# Nanobody edits at the interface with a response regulatory domain-containing protein

Target, a response regulatory domain-containing protein: MLISNMIRRIHVLEDDSDIRDVIEYLLKDEGYELQLSSSFSELKSKLKDSLPDLFLVDVMLPDGNGIEICTDLKNDMFTKHIPVIVMSANPRSKELSTQASADDYISKPFDVDDVVKRIDQLLDKKGTKANPGSTANEIA

Starting nanobody binder, numbered sequentially along the chain: QLQLVESGGGLVQAGGSLRLSCTASGSAFAMGWFRQGPGKEREFVAVILGASGSTYYVDSVKGRFTISRDNAKNTLYLQMNSLKSEDTAVYYCAAQLEFLSAYAYWGKGTRVTVSS

Co-folded model of the target and the binder:
Amino acid sequence: MLISNMIRRIHVLEDDSDIRDVIEYLLKDEGYELQLSSSFSELKSKLKDSLPDLFLVDVMLPDGNGIEICTDLKNDMFTKHIPVIVMSANPRSKELSTQASADDYISKPFDVDDVVKRIDQLLDKKGTKANPGSTANEIA
Amino acid sequence: QLQLVESGGGLVQAGGSLRLSCTASGSAFAMGWFRQGPGKEREFVAVILGASGSTYYVDSVKGRFTISRDNAKNTLYLQMNSLKSEDTAVYYCAAQLEFLSAYAYWGKGTRVTVSS
């Protein structure tokens, strides 16, 4: 029996350390590997060495706007295929995130189960869930 | 001004192997392969990052395709094993000099046809 043990990496861009800590705890508990950035410049530096399977990006940042960052990621030849979820407390950001081609949107304050559900759904579409014709997925 | 020249495309039977090469006229920060199948949009296949040498693949080719680089020759390779008919496409070498930059360099492509 084959089990897919691919560990998926999520890059979280969030400048609030308390929110970052909650997200880190939540997603590590779900089995994800995390990269964390508190600014756009830190994200750019880390992407030089490693690409994630999904971006989780807050709109309000000290050196940028998460919606514009989403646009940049979707225009870059090597990141445009990576799902981006935008997080914001401002409801006007939802429409703008859609216009920037974000794959999903999370309102703050957020429900932790909803965050996990949305991430799982996007990573399942990218093949996180082994699908049909897999010889076997066995979890004992 | 970076120039990219692909080679190695051709006709191959399903289950077979093929190695694509891309010679660059200079250094690039990241280099990769894209492909465009008949009637489809161009899709990402694989990338190798210049600083770390880390590699990333689209799920449909993981375990079958290997990207590698010879820095001394400024040459990028894509080893394609266990080829399937759905791998039939024009394969493009691509390079990016600065991460998250609007500037991208593309080769003219090399055709791979996988027959049954």

All structures and binding outcomes described here are computational predictions, not measurements.

## 1. Candidate L100K

With the binder edit L100K, affinity for the target will probably stay put. Leucine rests against target F40, K44, L73 and D76, whereas lysine lies along target D72 and forms a salt bridge with it. Both keep a backbone hydrogen bond to target D76, and binder F99 shifts from target T79 to L73. The new charge pair may offset the lost nonpolar packing. The starting sequence remains the working design.

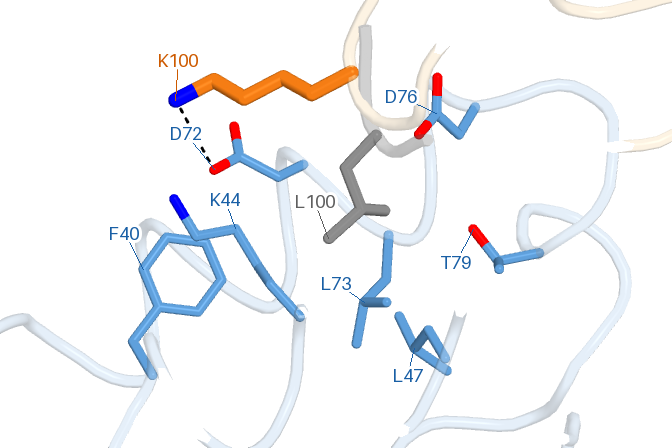
Binder edit L100K is shown with the old side chain in gray, the new one in orange, and target residues including F40, D72, L73 and D76 in blue. Dashes in these pictures mark polar contacts in a single prediction; a bond that most other predictions lack is treated as absent in the text.

## 2. Candidate Y56W and A94M

Predicted affinity after Y56W and A94M is reduced, and neither edit is kept. In the working design, binder Y56 packs against target S50 and L51 and hydrogen bonds to both, while binder A94 touches target M77. The candidate cannot be placed reliably on the target. Both side chains grow, so crowding is plausible, but this pair alone does not show where.

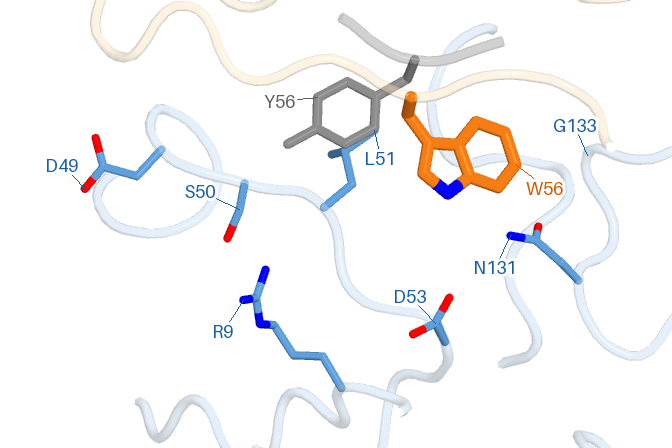
Binder edit Y56W is shown near target R9, S50, L51 and D53.

## 3. Candidate Y56W

Y56W alone is predicted to leave the stability of the complex about unchanged, and it is not adopted. Tryptophan still meets target L51, but gives up tyrosine's hydrogen bonds to target S50 and the L51 backbone while forming one to target D53. This tolerance points to A94M as the liability in candidate 2, at least alongside binder W56, perhaps because space beside target M77 is limited.

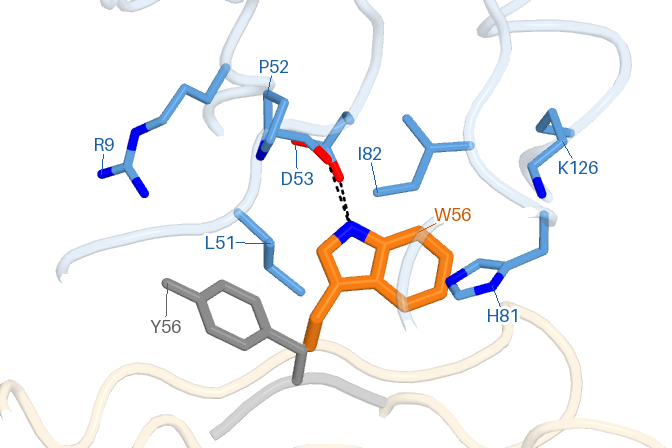
Binder edit Y56W is shown with target L51, P52, D53 and H81.

## 4. Candidate Y56F and F99M

The variant with Y56F and F99M is predicted to be affinity-preserving. Without the hydroxyl, binder F56 still lies against target S50 and L51 but loses the hydrogen bonds. Binder F99 touches target L47, L51 and T79, of which methionine keeps only L47, a residue that binder L100 now also reaches. The lost contacts appear dispensable or compensated, and the working design stays as it is.

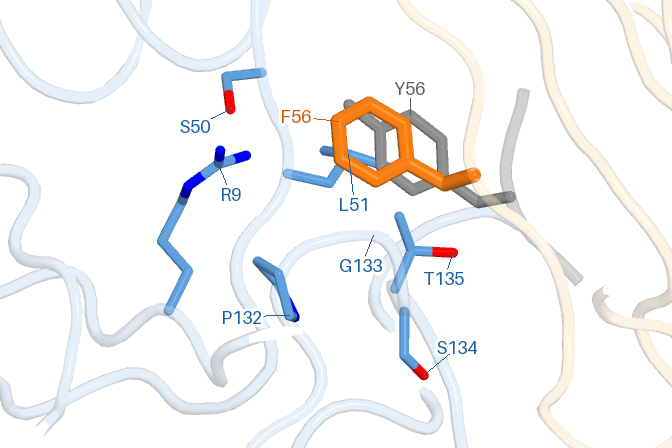
Binder edit Y56F is shown beside target R9, S50 and L51.

## 5. Candidate F99W

In the event of F99W, affinity is expected to hold about steady. The larger ring retains phenylalanine's contacts with target L47, L51 and T79 and extends to K44. Additional aromatic surface here seems to bring no net benefit, and the edit is not carried forward.

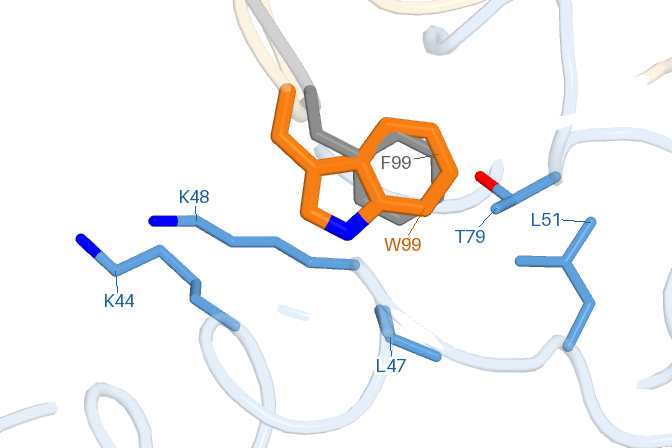
Binder edit F99W is shown among target K44, L47, L51 and T79.

## 6. Candidate F99N and L100H

Modelled affinity after F99N and L100H is reduced, so the pair is set aside. Binder F99 and L100 cover a largely nonpolar patch that includes target F40, L47, L51 and L73. The candidate has no dependable bound arrangement. Polar replacements may suit this patch poorly, although their separate effects are unresolved.

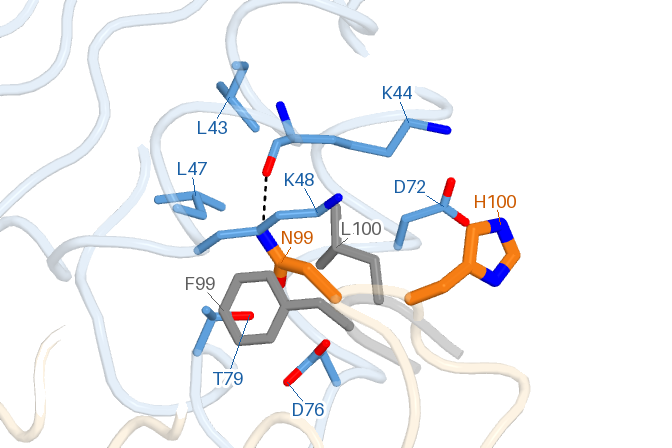
Binder edits F99N and L100H are shown with target K44, L47, D72 and D76.

## 7. Candidate L100R

The computed outcome of L100R is a less stable complex, and the working design keeps leucine against target F40, K44, L73 and D76. Arginine's contacts cannot be assigned with confidence. Positive charge alone is an unlikely cause, since lysine is tolerated in candidate 1. The broader guanidinium group may be harder to accommodate.

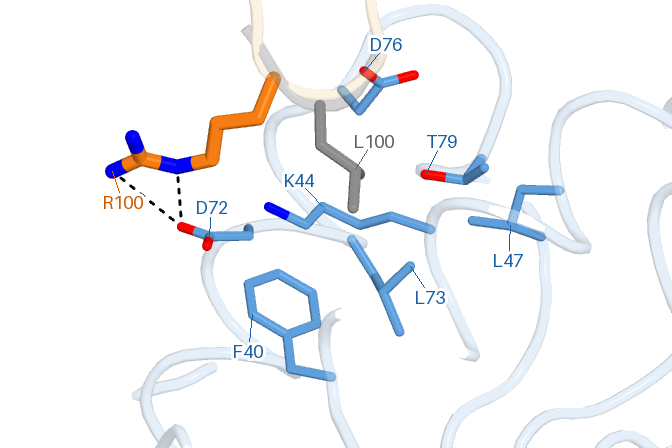
Binder edit L100R is shown near target F40, K44, D72, L73 and D76.

## 8. Candidate F29L

Variant F29L is predicted to be affinity-enhancing and becomes the working design. Leucine leans on target K48 just as phenylalanine does, and binder F99 now reaches that lysine too. A smaller side chain may let the two binder loops settle around the lysine's hydrocarbon stem, although the contact at position 29 does not itself explain the gain.

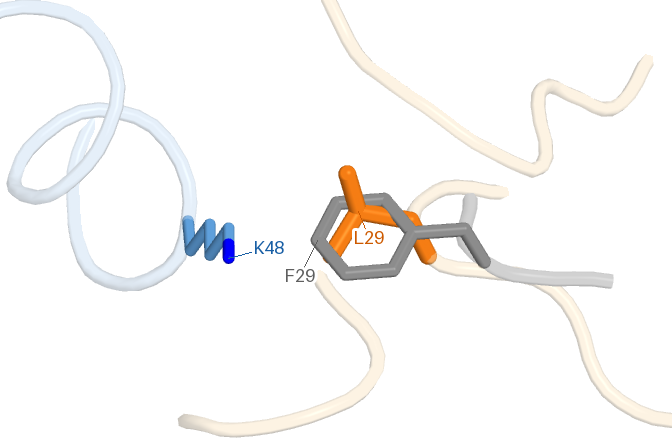
Binder edit F29L is shown beside target K48.

## 9. Candidate A30R and Q96D

With A30R and Q96D together, affinity is expected to increase, and both edits enter the working design. Binder R30 retains alanine's contact with target F78 and adds a salt bridge to target D76. Binder D96 still lies against target M77 and F78, but replaces glutamine's hydrogen bond to D76 with a close approach of like charges.

Elsewhere, binder L29 leaves target K48, binder F99 leaves target L51, and binder Y56 loses its hydrogen bond to target S50. The salt bridge plausibly outweighs these costs, though this comparison cannot divide the credit between the edits.

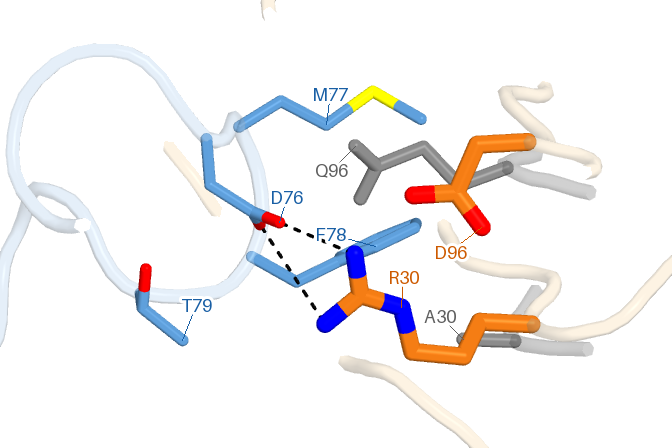
Binder edits A30R and Q96D are shown with target D76, M77, F78 and T79.

## 10. Candidate M31L

Predicted affinity after M31L is essentially unchanged. Methionine and leucine each only graze target F78, which suggests that this conservative exchange lies outside the main binding surface. The working design retains M31.

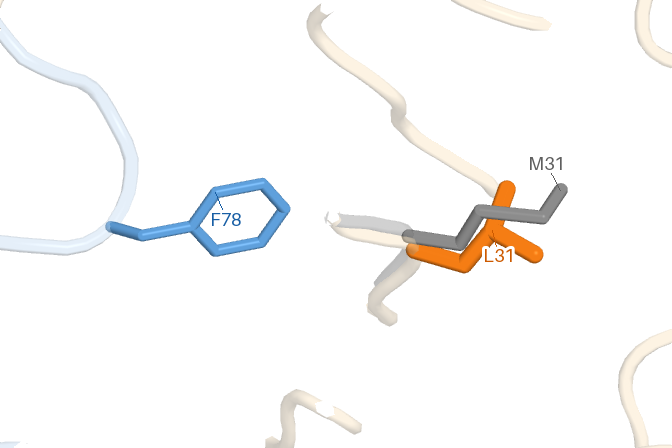
Binder edit M31L is shown near target F78.

## 11. Candidate R30A and F99V

Combining R30A with F99V is predicted to destabilize the complex greatly, and the candidate is dropped. Alanine cannot make the salt bridge from binder R30 to target D76, and valine replaces a ring that rests on target L47 and K48. No trustworthy bound structure emerges. Removing arginine may leave the repulsion between binder D96 and target D76 uncompensated, but this result alone cannot assign the loss to either edit.

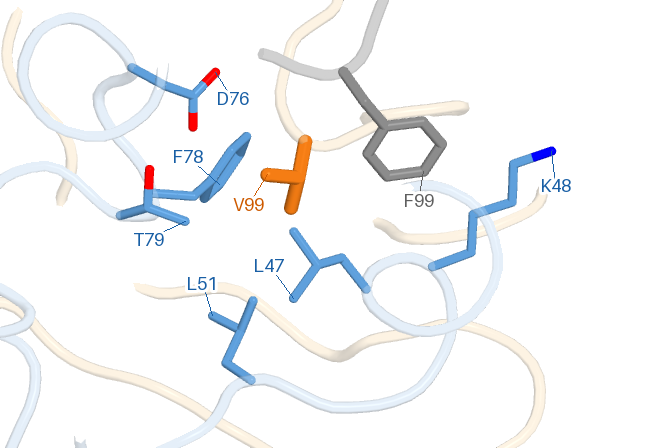
Binder edit F99V is shown with target L47, K48, D76 and F78.

## 12. Candidate G32W and L49K

The variant with G32W and L49K is predicted to be strongly affinity-lowering and is not kept. Binder G32 sits at the edge of contact with target F78, and binder L49 lies against target D49 and S50. How the candidate would sit on the target is uncertain. Tryptophan may overfill the space that glycine leaves, or lysine may be costly to bury despite the nearby aspartate.

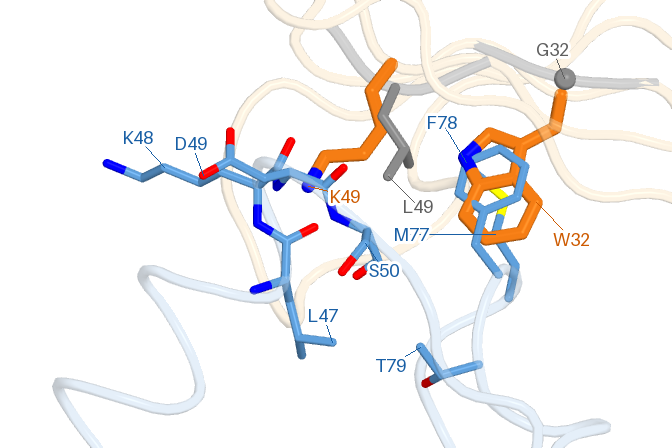
Binder edits G32W and L49K are shown near target D49, S50, M77 and F78, with the variant superimposed on the earlier design's pose.

## 13. Candidate A51L

In the event of A51L, affinity is predicted to decrease, so alanine stays. Binder A51 touches target K48, whereas leucine at this position finds no persistent partner on the target. The site appears to suit a small side chain, and extra hydrophobic bulk does not translate into extra packing.

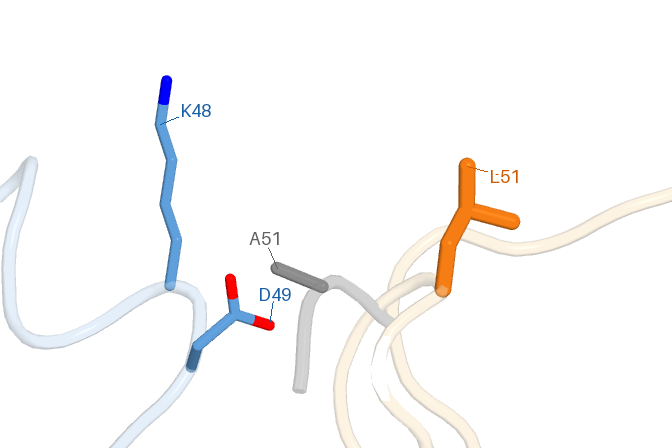
Binder edit A51L is shown beside target K48 and D49.

## 14. Candidate F99V

Computed affinity after F99V alone is greatly improved, and the edit joins the working design. Valine keeps phenylalanine's contacts with target L47 and K48 and adds K44. Binder L29 also regains target K48, and binder S52 gains a hydrogen bond to target D49. The compact, branched side chain may allow closer seating against this target helix.

This candidate differs from candidate 11 only in retaining binder R30. That arginine is therefore very important to predicted binding when the binder carries D96 and V99.

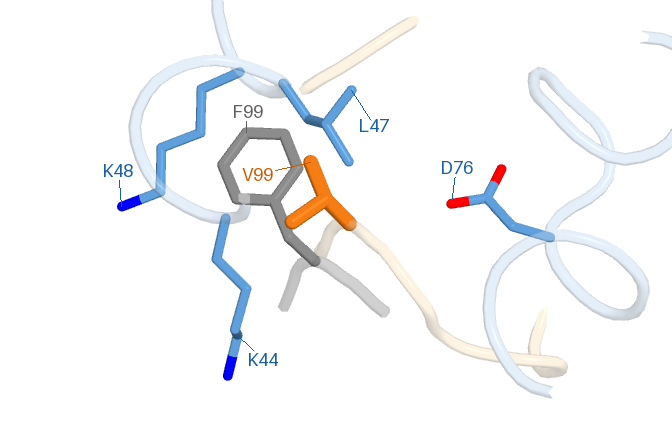
Binder edit F99V is shown among target K44, L47, K48 and D76.

## 15. Candidate D96S and S101T

The predicted outcome of D96S and S101T is a more stable complex, and both are carried forward. Serine at binder position 96 removes the negative charge beside target D76, gives up packing with target M77 and only brushes F78. Binder S101 scarcely meets target N75 and D76, whereas T101 makes a backbone hydrogen bond to D76.

Binder F44 and A94 lose contact with target F78 and M77, respectively, and binder S52 loses its recently gained hydrogen bond. Relief of repulsion, the new backbone bond or both may outweigh these losses.

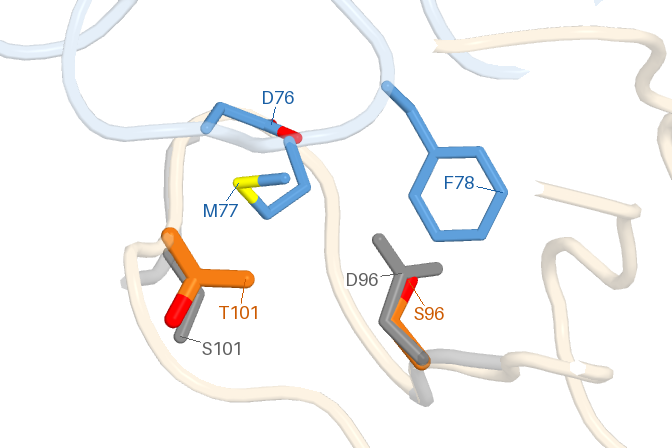
Binder edits D96S and S101T are shown with target D76, M77 and F78.

## 16. Candidate R30S and L49F

The variant with R30S and L49F is modelled as strongly affinity-lowering and is discarded. Binder S30 still touches target F78, but the salt bridge to target D76 is gone. Where binder L49 meets target D49 and S50, phenylalanine meets L47, S50, L51 and F78. Binder A104 gains target M77, while binder L29 and V99 lose target K48 and K44, respectively. Loss of the salt bridge is a likely cause, consistent with candidates 11 and 14, though the new ring may also displace neighboring contacts.

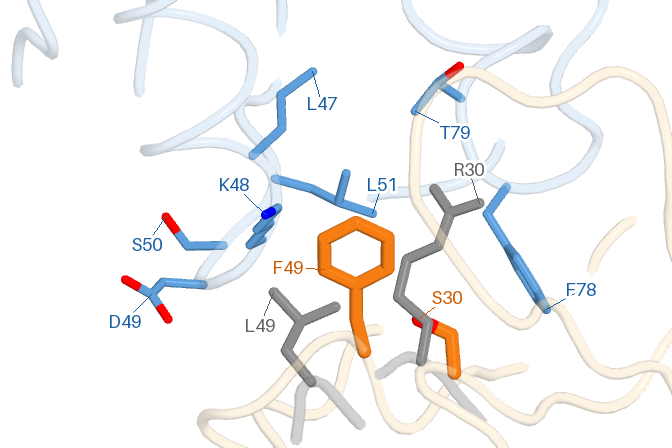
Binder edits R30S and L49F are shown near target L47, S50, L51 and F78.

## 17. Candidate A95V and V99A

With A95V and V99A, affinity is expected to fall, and the working design is retained. Binder position 95 makes only glancing contact with target F78 as either residue. Binder V99 packs against target K44, L47 and K48, whereas alanine hardly reaches K44, L47 and D76. Alanine is plausibly too short here, although an effect of A95V on the binder's own structure is not excluded.

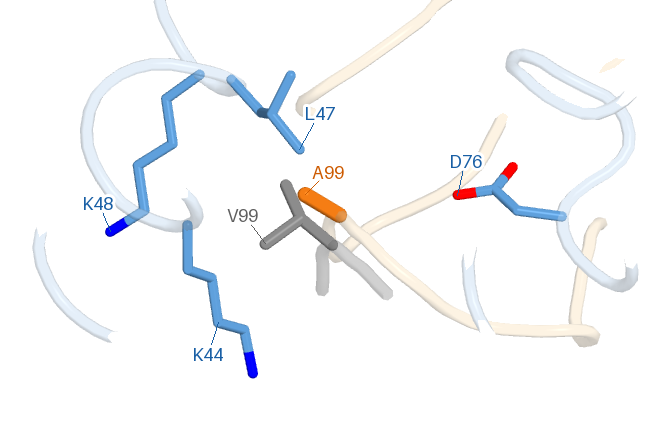
Binder edit V99A is shown with target K44, L47, K48 and D76.

## 18. Candidate L49M

Predicted affinity after L49M is about unchanged, and leucine is kept. Methionine preserves the contact with target D49 and trades target S50 for L51. Binder S52 moves its hydrogen bond from the backbone of target D49 to the side chain. These look like roughly equivalent exchanges.

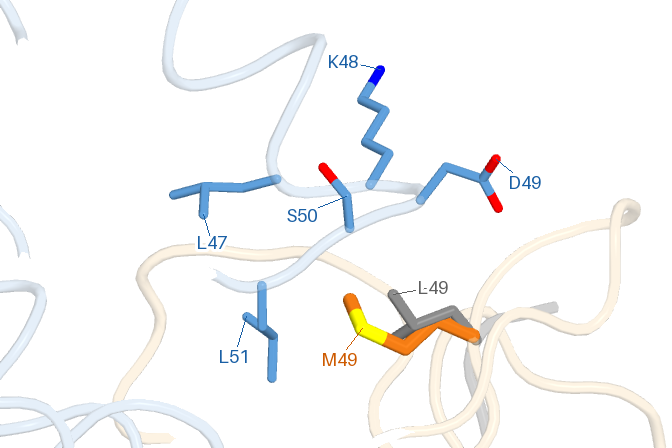
Binder edit L49M is shown beside target D49, S50 and L51.

## Final design and target preferences

The best design overall is candidate 15: QLQLVESGGGLVQAGGSLRLSCTASGSALRMGWFRQGPGKEREFVAVILGASGSTYYVDSVKGRFTISRDNAKNTLYLQMNSLKSEDTAVYYCAASLEVLTAYAYWGKGTRVTVSS

It differs from the start by F29L, A30R, Q96S, F99V and S101T. Its predicted binding is far better than that of the starting nanobody, and its interface is modelled with confidence.

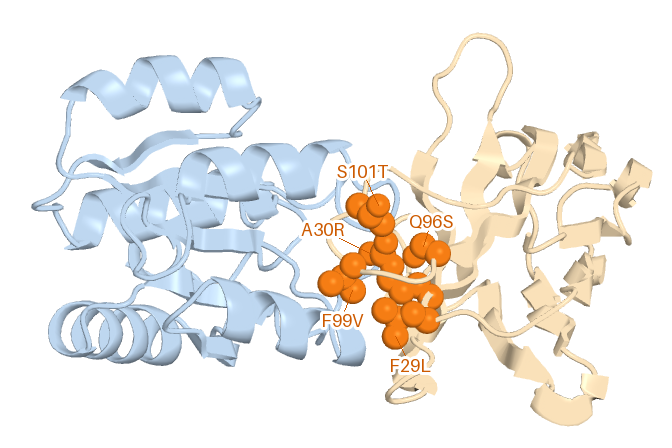
The whole final complex is shown with the target in pale blue, the binder in pale orange and the side chains that differ from the start as orange spheres.

The predictions favor a binder that complements target D76. Binder R30 supplies a salt bridge while resting on target F78, and the backbones of binder L100 and T101 supply hydrogen bonds. A small neutral serine at binder position 96 is favored over aspartate, although that evidence comes only together with T101.

Along target K44, L47 and K48, the predictions favor moderately sized aliphatic side chains, namely leucine at binder position 29 and valine at 99. Binder L100 extends this packing to target F40 and L73, with lysine tolerated in the starting background. Binder F34, V47 and W106 cover the hydrophobic target pair M77 and F78, and binder D59 pairs with target R8, but these positions are not varied. The target stretch from D49 to L51 is more permissive, accepting leucine or methionine at binder position 49 and several aromatic residues at 56.

The predictions disfavor removing binder R30 or introducing arginine at 100, leucine at 51 or, probably, methionine at 94. The pairs F99N with L100H, G32W with L49K, and A95V with V99A are also disfavored, though no single edit in them is isolated. Overall, charge complementarity at target D76 and compact nonpolar packing fare better in these models than added bulk.